Side-chain swaps in a minibinder against a Drosophila RWD domain-containing protein

Target sequence: MNTSSFEKLASFCKSLRDSELRTVALLGCPMKIRKSRHFFQLEVTIRGHVDTEMPPDSRISCKMVFMCPKFYPRSLPEVHIRSKKNFPDYLEDVIFSEYDRMTHLDRGSQYIIPMVSSALYMIEREEQKRSEHAIGENETRNL

Starting binder sequence: MSEFERKRREFRRQQGEAARRIRDDETGEEEAEASMREFRAVSKRARPYLSSAELSAVLDDAFR

In silico complex, binder last:
């Protein structure tokens, strides 16, 4: 591949990455970005946006970390989950299973948006279920 | 030292070296891409011994 072809590929990959980052920002997820010559690292804080009667200490959250090579999304990122708070272990397994499936079916697609969206959906769904259980108990106790 | 703890130490060292190689400014782009693929592959093998959070910490240490 000549230099012009590498520059076109790099520019295209950067355009897709920048578009993904704008979309993640629109989801309202705090982000930290570190760049180097050969990769960029994205840390996304995932937590629910739904007002709930749950105490703040019982809210579910995590940080999802993507280490992306320069030619992401053509090249696959390394994905990690850390800083889990009240985060059920089975959700981590589900998320990584979904990532593995995506890399077999849709090679070269954007991966950050669907991974962040899935994590956010699962956290919010779990919090909604817990909030509905707590409300039901209060109604029973009151009569 | 148990076999589990020996494997855990070995993978942590291996992934630390791989992460530093990826960070190295003098590494060529093709070599960096290959190091990223290798880091991913080794991370899958390391999963029984190192949590996702621990693997993330290896990257943070190298990125610092």
């Amino acid at each position: 591949m000549n230099t012009s072809s590498f520059e076109k590929l790099a520019s295209f990959c950067k355009s897709l990455r920048d578009s993904e980052l704008r979309t993640v920002a629109l989801l309202g997820c705090p982000m930290k970005i570190r760049k180097s010559r050969h990769f960029f690292q994205l840390e996304v804080t995932i937590r629910g946006h739904v007002d709930t009667e749950m105490p703040p200490d019982s809210r579910i959250s995590c940080k999802m970390v993507f280490m992306c090579p320069k030619f992401y999304p053509r090249s696959l990122p390394e994905v990690h989950i850390r800083s889990k708070k009240n985060f059920p272990d089975y959700l981590e397994d589900v998320i990584f299973s979904e990532y593995d499936r995506m890399t077999h079916l849709d090679r070269g697609s954007q991966y950050i948006i669907p991974m962040v969206s899935s994590a956010l959906y699962m956290i919010e769904r779990e919090e909604q279920k817990r909030s509905e259980h707590a409300i039901g108990e209060n109604e029973t106790r009151n009569l | 030292m148990s076999e589990f703890e020996r494997k855990r130490r070995e993978f942590r060292r291996q992934q630390g070296e791989a992460a530093r190689r990826i960070r190295d400014d003098e590494t060529g782009e093709e070599e960096a891409e290959a190091s990223m693929r290798e880091f991913r592959a080794v991370s899958k093998r390391a999963r029984p011994y190192l949590s996702s959070a621990e693997l993330s910490a290896v990257l943070d240490d190298a990125f610092r």

All structures here are predicted, and every verdict on binding is computed from their interfaces rather than measured.

1. What does Arg47Met, in the binder's second helix, do to the starting design? The modelled interface deteriorates sharply. Arg47 lies against target Phe96, whereas the methionine candidate cannot be placed on the target with confidence. Methionine keeps a long, flexible chain, so the missing ingredient may be arginine's charge or its flat guanidinium group, both of which suit an aromatic ring. The starting design remains the parent sequence, on which the next swap is made.

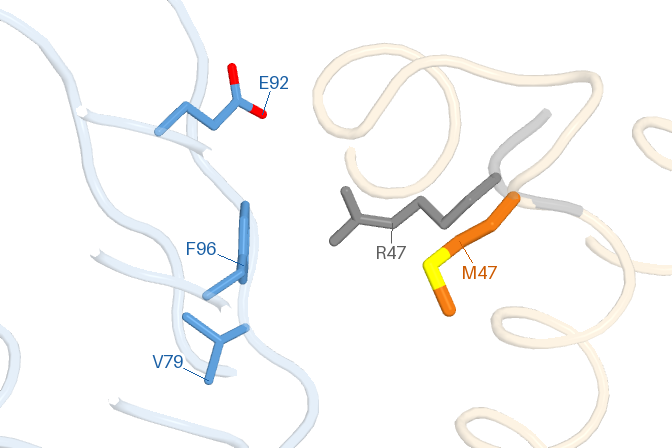
Arg47Met overlaid on the parent's pose near target Val79, Glu92 and Phe96, with the old side chain gray, the new one orange and target residues blue. Each close-up shows one of several predicted models, with close polar atoms joined by dashes; the text follows the consensus of the predictions, so the two can differ.

2. How does Asp60Gln fare in the third helix? It ranks lower than the parent sequence and is dropped. Asp60 forms a salt bridge with target Arg82, while the neutral glutamine only grazes that residue and target Gln41. Contacts also shift in the binder loop beside target Arg37 and His38, but the lost charge pair is the simplest explanation.

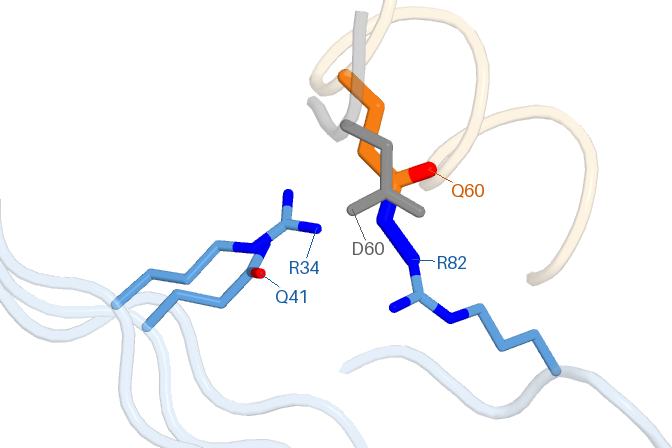
Asp60Gln with target Arg34, Gln41 and Arg82.

3. What follows from Ser56Met, one turn earlier in the same helix? The swap is predicted to be strongly deleterious. Ser56 sits against target His80 and hydrogen-bonds to target Arg82, and with methionine no reliable complex emerges. The longer side chain has no hydroxyl and may crowd a spot where the helix runs close to the target's strand.

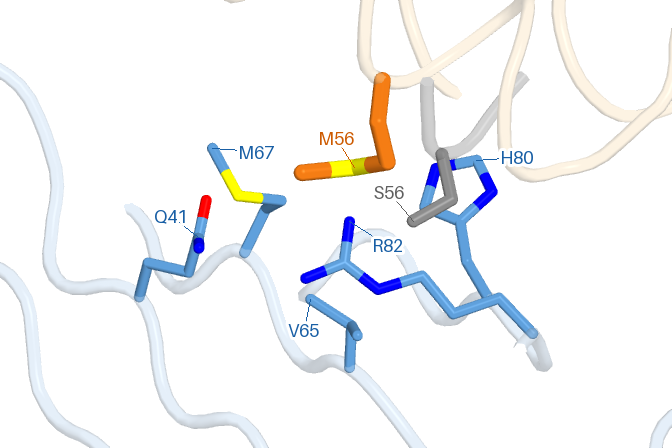
Ser56Met among target Gln41, Val65, Met67, His80 and Arg82.

4. Where does Ser56Leu stand against the parent sequence? It ranks far lower. The model finds no convincing placement to replace the one in which serine meets target His80 and Arg82. Branched leucine and flexible methionine fare alike, which suggests a need for small size, a hydrogen-bonding group or both. Ser56 stays.

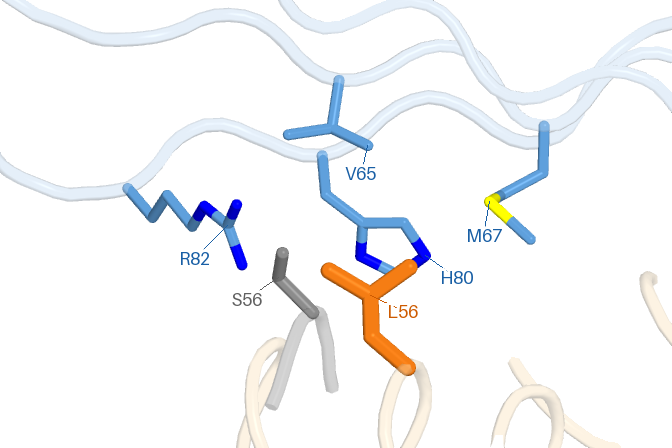
Ser56Leu beside target Val65, Met67, His80 and Arg82.

5. What is the effect of Glu33Gln in the second helix? The modelled interface deteriorates greatly, and the swap is discarded. Glu33 rests on target Phe71 and hydrogen-bonds to target Ser75, both in a loop, but the candidate's position is uncertain. Glutamine has nearly the same shape, so the carboxylate, a stronger hydrogen-bond acceptor than an amide, probably matters.

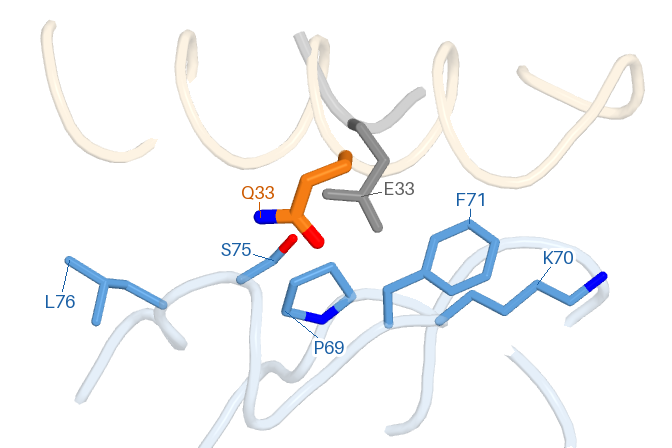
Glu33Gln superimposed on the parent's pose, with target Lys70, Phe71 and Ser75.

6. How does the design respond to Ser43His, further along that helix? This candidate ranks far below the parent sequence. Ser43 hydrogen-bonds to target Glu78, and the histidine version has no dependable docking. Histidine can also donate a hydrogen bond, but its ring may be too bulky to do so where a short hydroxyl fits.

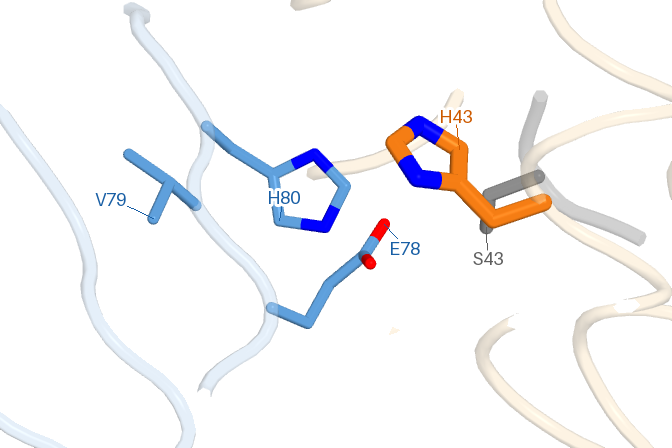
Ser43His laid onto the parent's pose beside target Glu78, Val79 and His80.

7. What happens with Phe39Asn in the binder's second helix? The prediction is strongly deleterious, so phenylalanine stays. Binder Phe39 leans on target Glu78, while the asparagine candidate settles into no trustworthy arrangement. A small polar amide presumably cannot replace the broad surface that the ring lays over the target's strand.

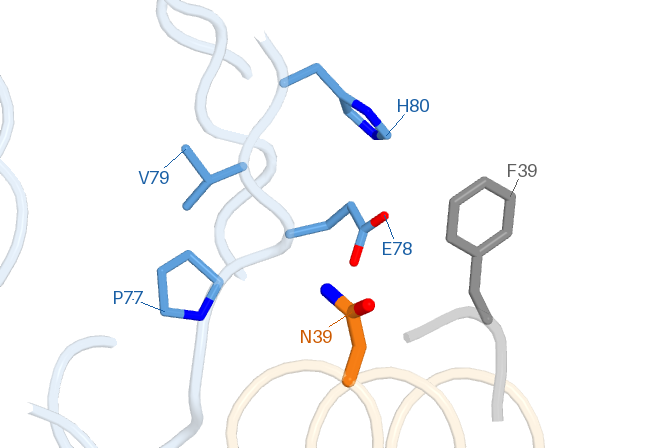
Binder Phe39Asn overlaid on the parent's pose, with target Pro77, Glu78, Val79 and His80.

8. How does Ile22Pro, in the first helix, compare with the parent sequence? It ranks much lower. Ile22 makes a hydrophobic contact with the target's own Phe39, and with proline the complex is no longer confidently modelled. Proline lacks a backbone amide hydrogen and tends to disrupt helices, so the cost could come from local distortion as well as lost packing.

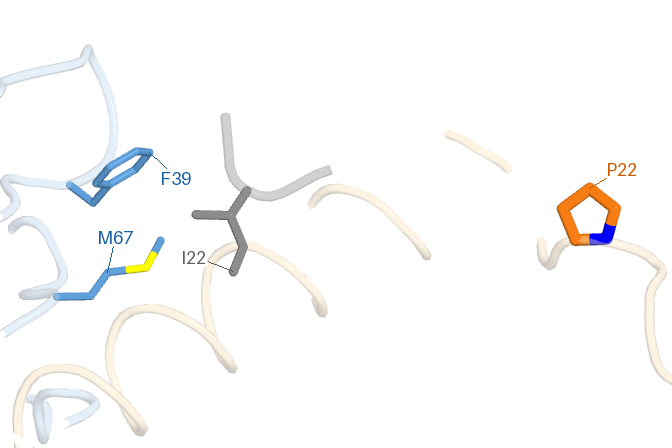
Ile22Pro placed on the parent's pose near target Phe39 and Met67.

9. What does Arg40Tyr do in the second helix? The modelled interface deteriorates severely, and the starting design is still the parent sequence. Arg40 lies along target Leu76 and Glu78 and hydrogen-bonds to the backbone of target Pro77. The tyrosine candidate has no well-defined placement. A rigid, neutral ring probably cannot follow arginine's path or complement the nearby glutamate's charge.

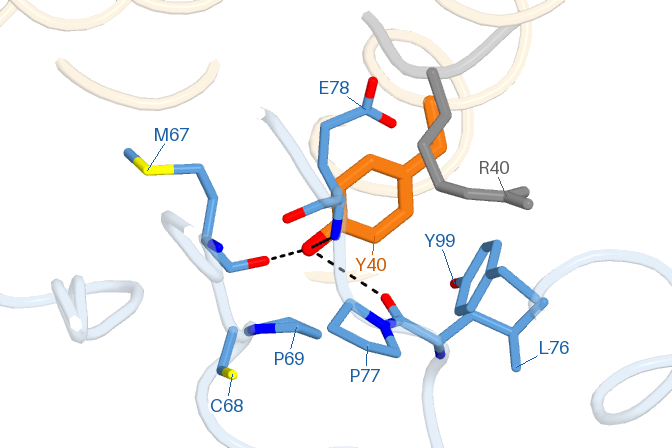
Arg40Tyr with target residues including Leu76, Pro77, Glu78 and Tyr99.

10. What comes of Arg23His in the first helix? The modelled interface improves greatly, and this candidate becomes the parent sequence. Arg23 has no consistent partner, whereas His23 rests against target Met67. Elsewhere, binder Asp60 gains a salt bridge to target Arg34 and binder Phe63 meets target Gln41, although binder Glu33, Met36 and Arg40 give up some contact with the target's loop. The compact ring may seat the binder better on the strands, with the benefit spread beyond the swapped residue.

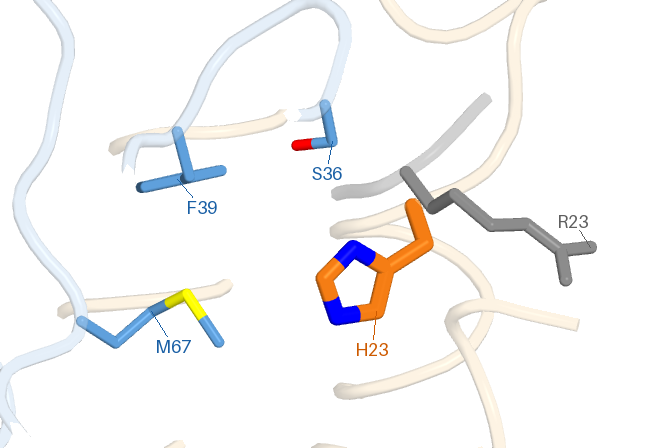
Arg23His beside target Ser36, Phe39 and Met67.

11. How does Phe63Glu fare near the end of the third helix? It is predicted to be beneficial and joins His23 in the parent sequence. Phe63 touches target Arg34, Ser36, Gln41 and Met67, and glutamate trades that packing for a salt bridge with Arg34. Binder His23 also gains contact with target Phe39, and binder Asp24 a backbone hydrogen bond to target His38. Matching the arginine's charge appears to be worth more than covering this largely polar patch with a ring.

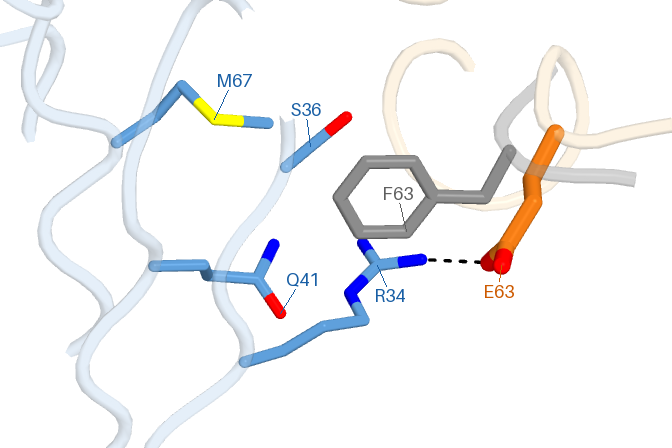
Phe63Glu with target Arg34, Ser36, Gln41 and Met67.

12. What is the result of Glu33Tyr in this background? The candidate ranks far lower and is set aside. In the parent sequence, Glu33 lies against target Phe71 and hydrogen-bonds to its backbone and to target Ser75. With tyrosine, the binding arrangement is unresolved. Taken with the glutamine result, this suggests that the loop favors a carboxylate over a neutral polar group, even one carried on an aromatic ring.

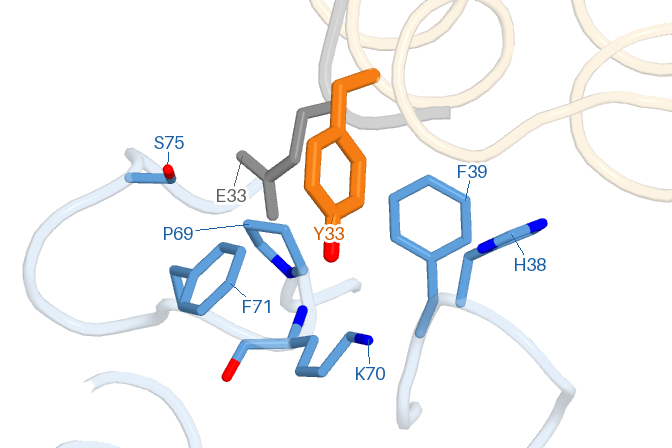
Glu33Tyr among target His38, Phe39, Pro69, Lys70, Phe71 and Ser75.

13. Where does Ser52Asn, early in the third helix, rank? It falls below the parent sequence, so serine is retained. Ser52 hydrogen-bonds to the backbone of target Ile81 and touches target Phe96. Asparagine keeps these interactions and adds a hydrogen bond to the backbone of target Val79 and contact with target His80, while binder Ala53 parts from target Arg82. The contacts do not readily explain the drop, and they show that a residue can gain partners without helping the design.

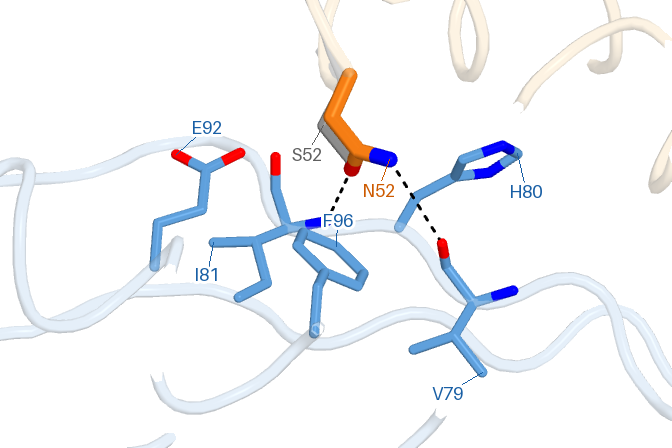
Ser52Asn with target Val79, His80, Ile81, Glu92 and Phe96.

14. What do Phe4Arg in the first helix and Leu55Arg and Leu59Phe in the third do together? The modelled interface improves, and all three enter the parent sequence. Position 4 has no lasting target contact before or after. Arg55 lies against target His80, which Leu55 only brushes, and Phe59 extends leucine's contact with target Met67 to target Phe39. Binder Phe39 also reaches target His80, and binder Arg40 regains its hydrogen bond to the backbone of target Pro77. Fuller coverage of the strands is a plausible cause, but this candidate alone cannot assign credit to any one swap.

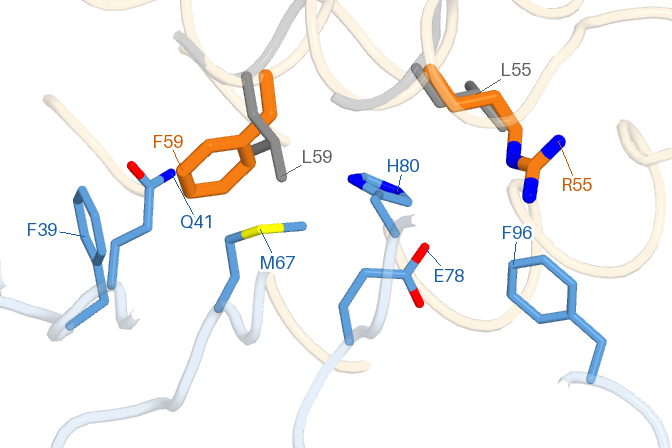
Leu55Arg and Leu59Phe with target Phe39, Gln41, Met67, Glu78, His80 and Phe96.

15. How does the design take Glu63Asp? The swap is predicted to be highly deleterious, and Glu63 stays. Glutamate pairs with target Arg34, but the aspartate candidate yields no credible complex despite having the same charge. Its shorter reach or lower helix propensity may be responsible. Since phenylalanine supports a modelled complex in earlier parents, a missing salt bridge is unlikely to be the whole explanation.

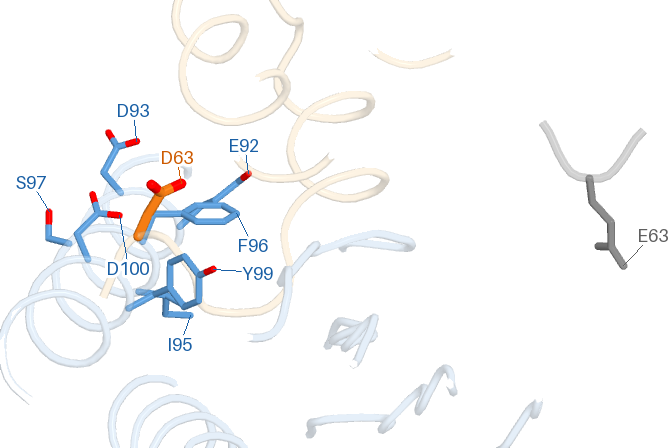
Glu63Asp superimposed on the parent's pose, with target Glu92, Asp93, Phe96, Tyr99 and Asp100 among the residues drawn.

16. What happens when Ile22Ala, Glu33Lys and Ser52Asn, one in each helix, are combined? The candidate ranks much lower, and none is kept. In the parent sequence these positions meet target Phe39, target Phe71 and Ser75, and target Ile81 and Phe96, respectively, while the new docking is too uncertain to read. Alanine offers less hydrophobic surface, lysine reverses a charge and asparagine has already ranked lower alone. Any of them could contribute, and their shares cannot be separated.

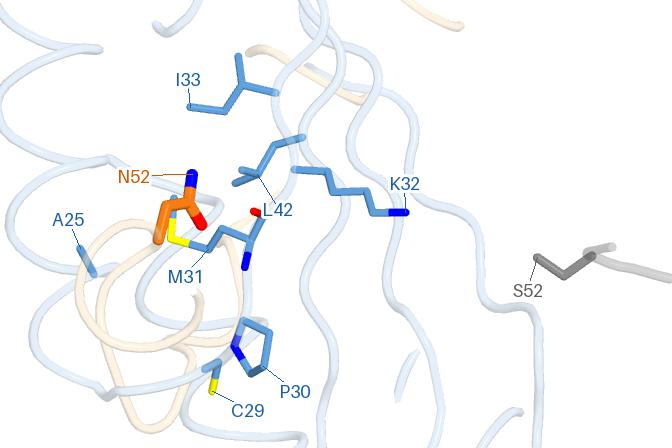
Ser52Asn in the candidate laid onto the parent's pose, with target Cys29, Pro30, Met31, Lys32 and Ile33 among the residues drawn.

17. What does Phe39Trp do in the binder's second helix? The modelled interface deteriorates steeply, and the parent sequence stands. Binder Phe39 now contacts target Glu78 and His80, whereas tryptophan leaves the binder without a reliable position. With asparagine also faring poorly, the site seems to call for a nonpolar ring of about phenylalanine's size.

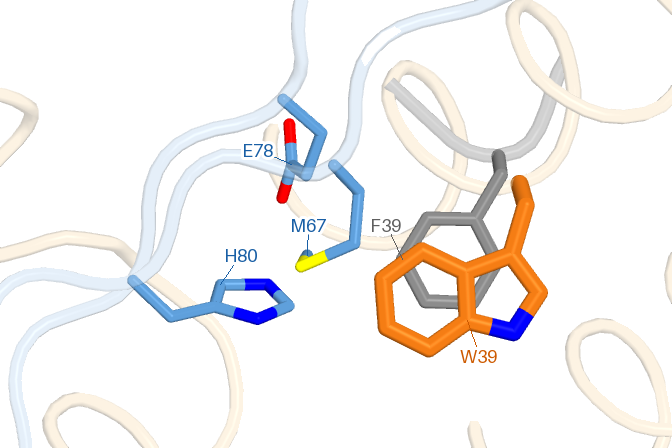
Binder Phe39Trp overlaid on the parent's pose near target Met67, Glu78 and His80.

18. How does Phe59Leu fare, with Arg4 and Arg55 left in place? It is predicted to be strongly deleterious, so Phe59 is kept. Leucine still touches target Met67 but no longer reaches target Phe39. Binder Phe39 and Arg55 lose contact with target His80, and binder Asp60 loses a hydrogen bond to target Gln41, although binder Ser56 gains a backbone hydrogen bond to target Arg82. This reversal isolates Phe59 as important in the present background, probably because its ring fills a hydrophobic patch and steadies neighboring contacts.

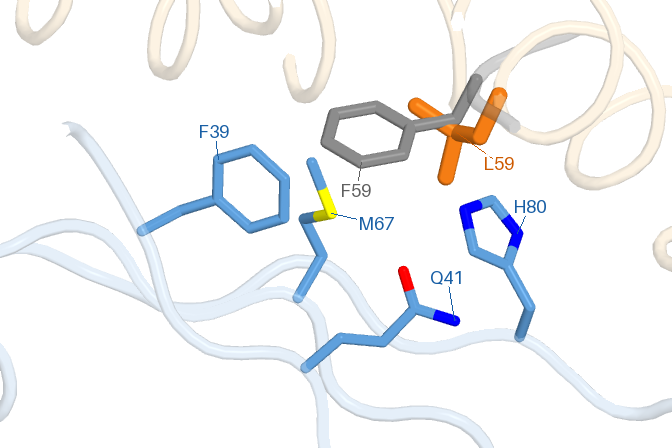
Phe59Leu with target Phe39, Gln41, Met67 and His80.

The highest-ranked design is candidate 14, which carries Phe4Arg, Arg23His, Leu55Arg, Leu59Phe and Phe63Glu. It ranks far above the starting design, and its interface is predicted with confidence.

Its sequence is: MSERERKRREFRRQQGEAARRIHDDETGEEEAEASMREFRAVSKRARPYLSSAERSAVFDDAER

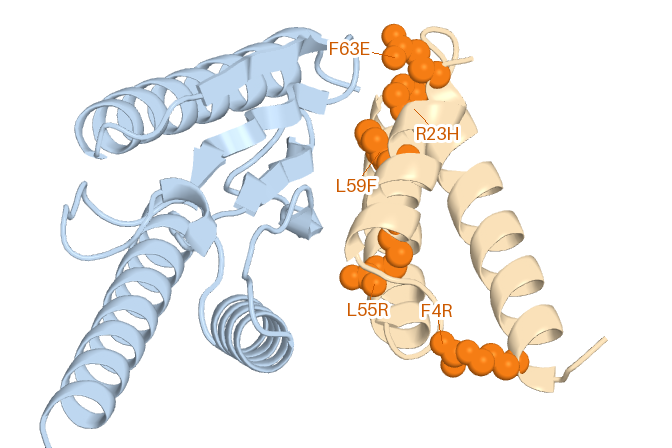
The whole final complex, with the target pale blue, the binder pale orange and the side chains that differ from the start shown as orange spheres.

Against this target, the predictions favor a binder that covers target Phe39 and Met67 with hydrophobic or ring-shaped side chains, here Ile22, His23 and Phe59. Beside that patch, they favor acidic residues, with binder Asp60 pairing with target Arg34 and Arg82, and binder Glu63 with Arg34. Along the target strand from Glu78 to Arg82, the preferred binder has phenylalanine at position 39 and small, hydrogen-bonding serines at 43, 52 and 56. Its Arg55 also meets this strand, though that swap is never tested alone. The second helix completes the modelled interface with the carboxylate of Glu33 at target Phe71 and Ser75, Arg40 at target Pro77 and Tyr99, and Arg47 at target Phe96 and Asp100.

The predictions weigh against enlarging those serines, removing the charge at binder positions 33, 40, 47 or 60, and putting proline at 22. They also counsel care with seemingly conservative swaps, since glutamine at 33, tryptophan at 39, leucine at 59 and aspartate at 63 each carry a large computed cost.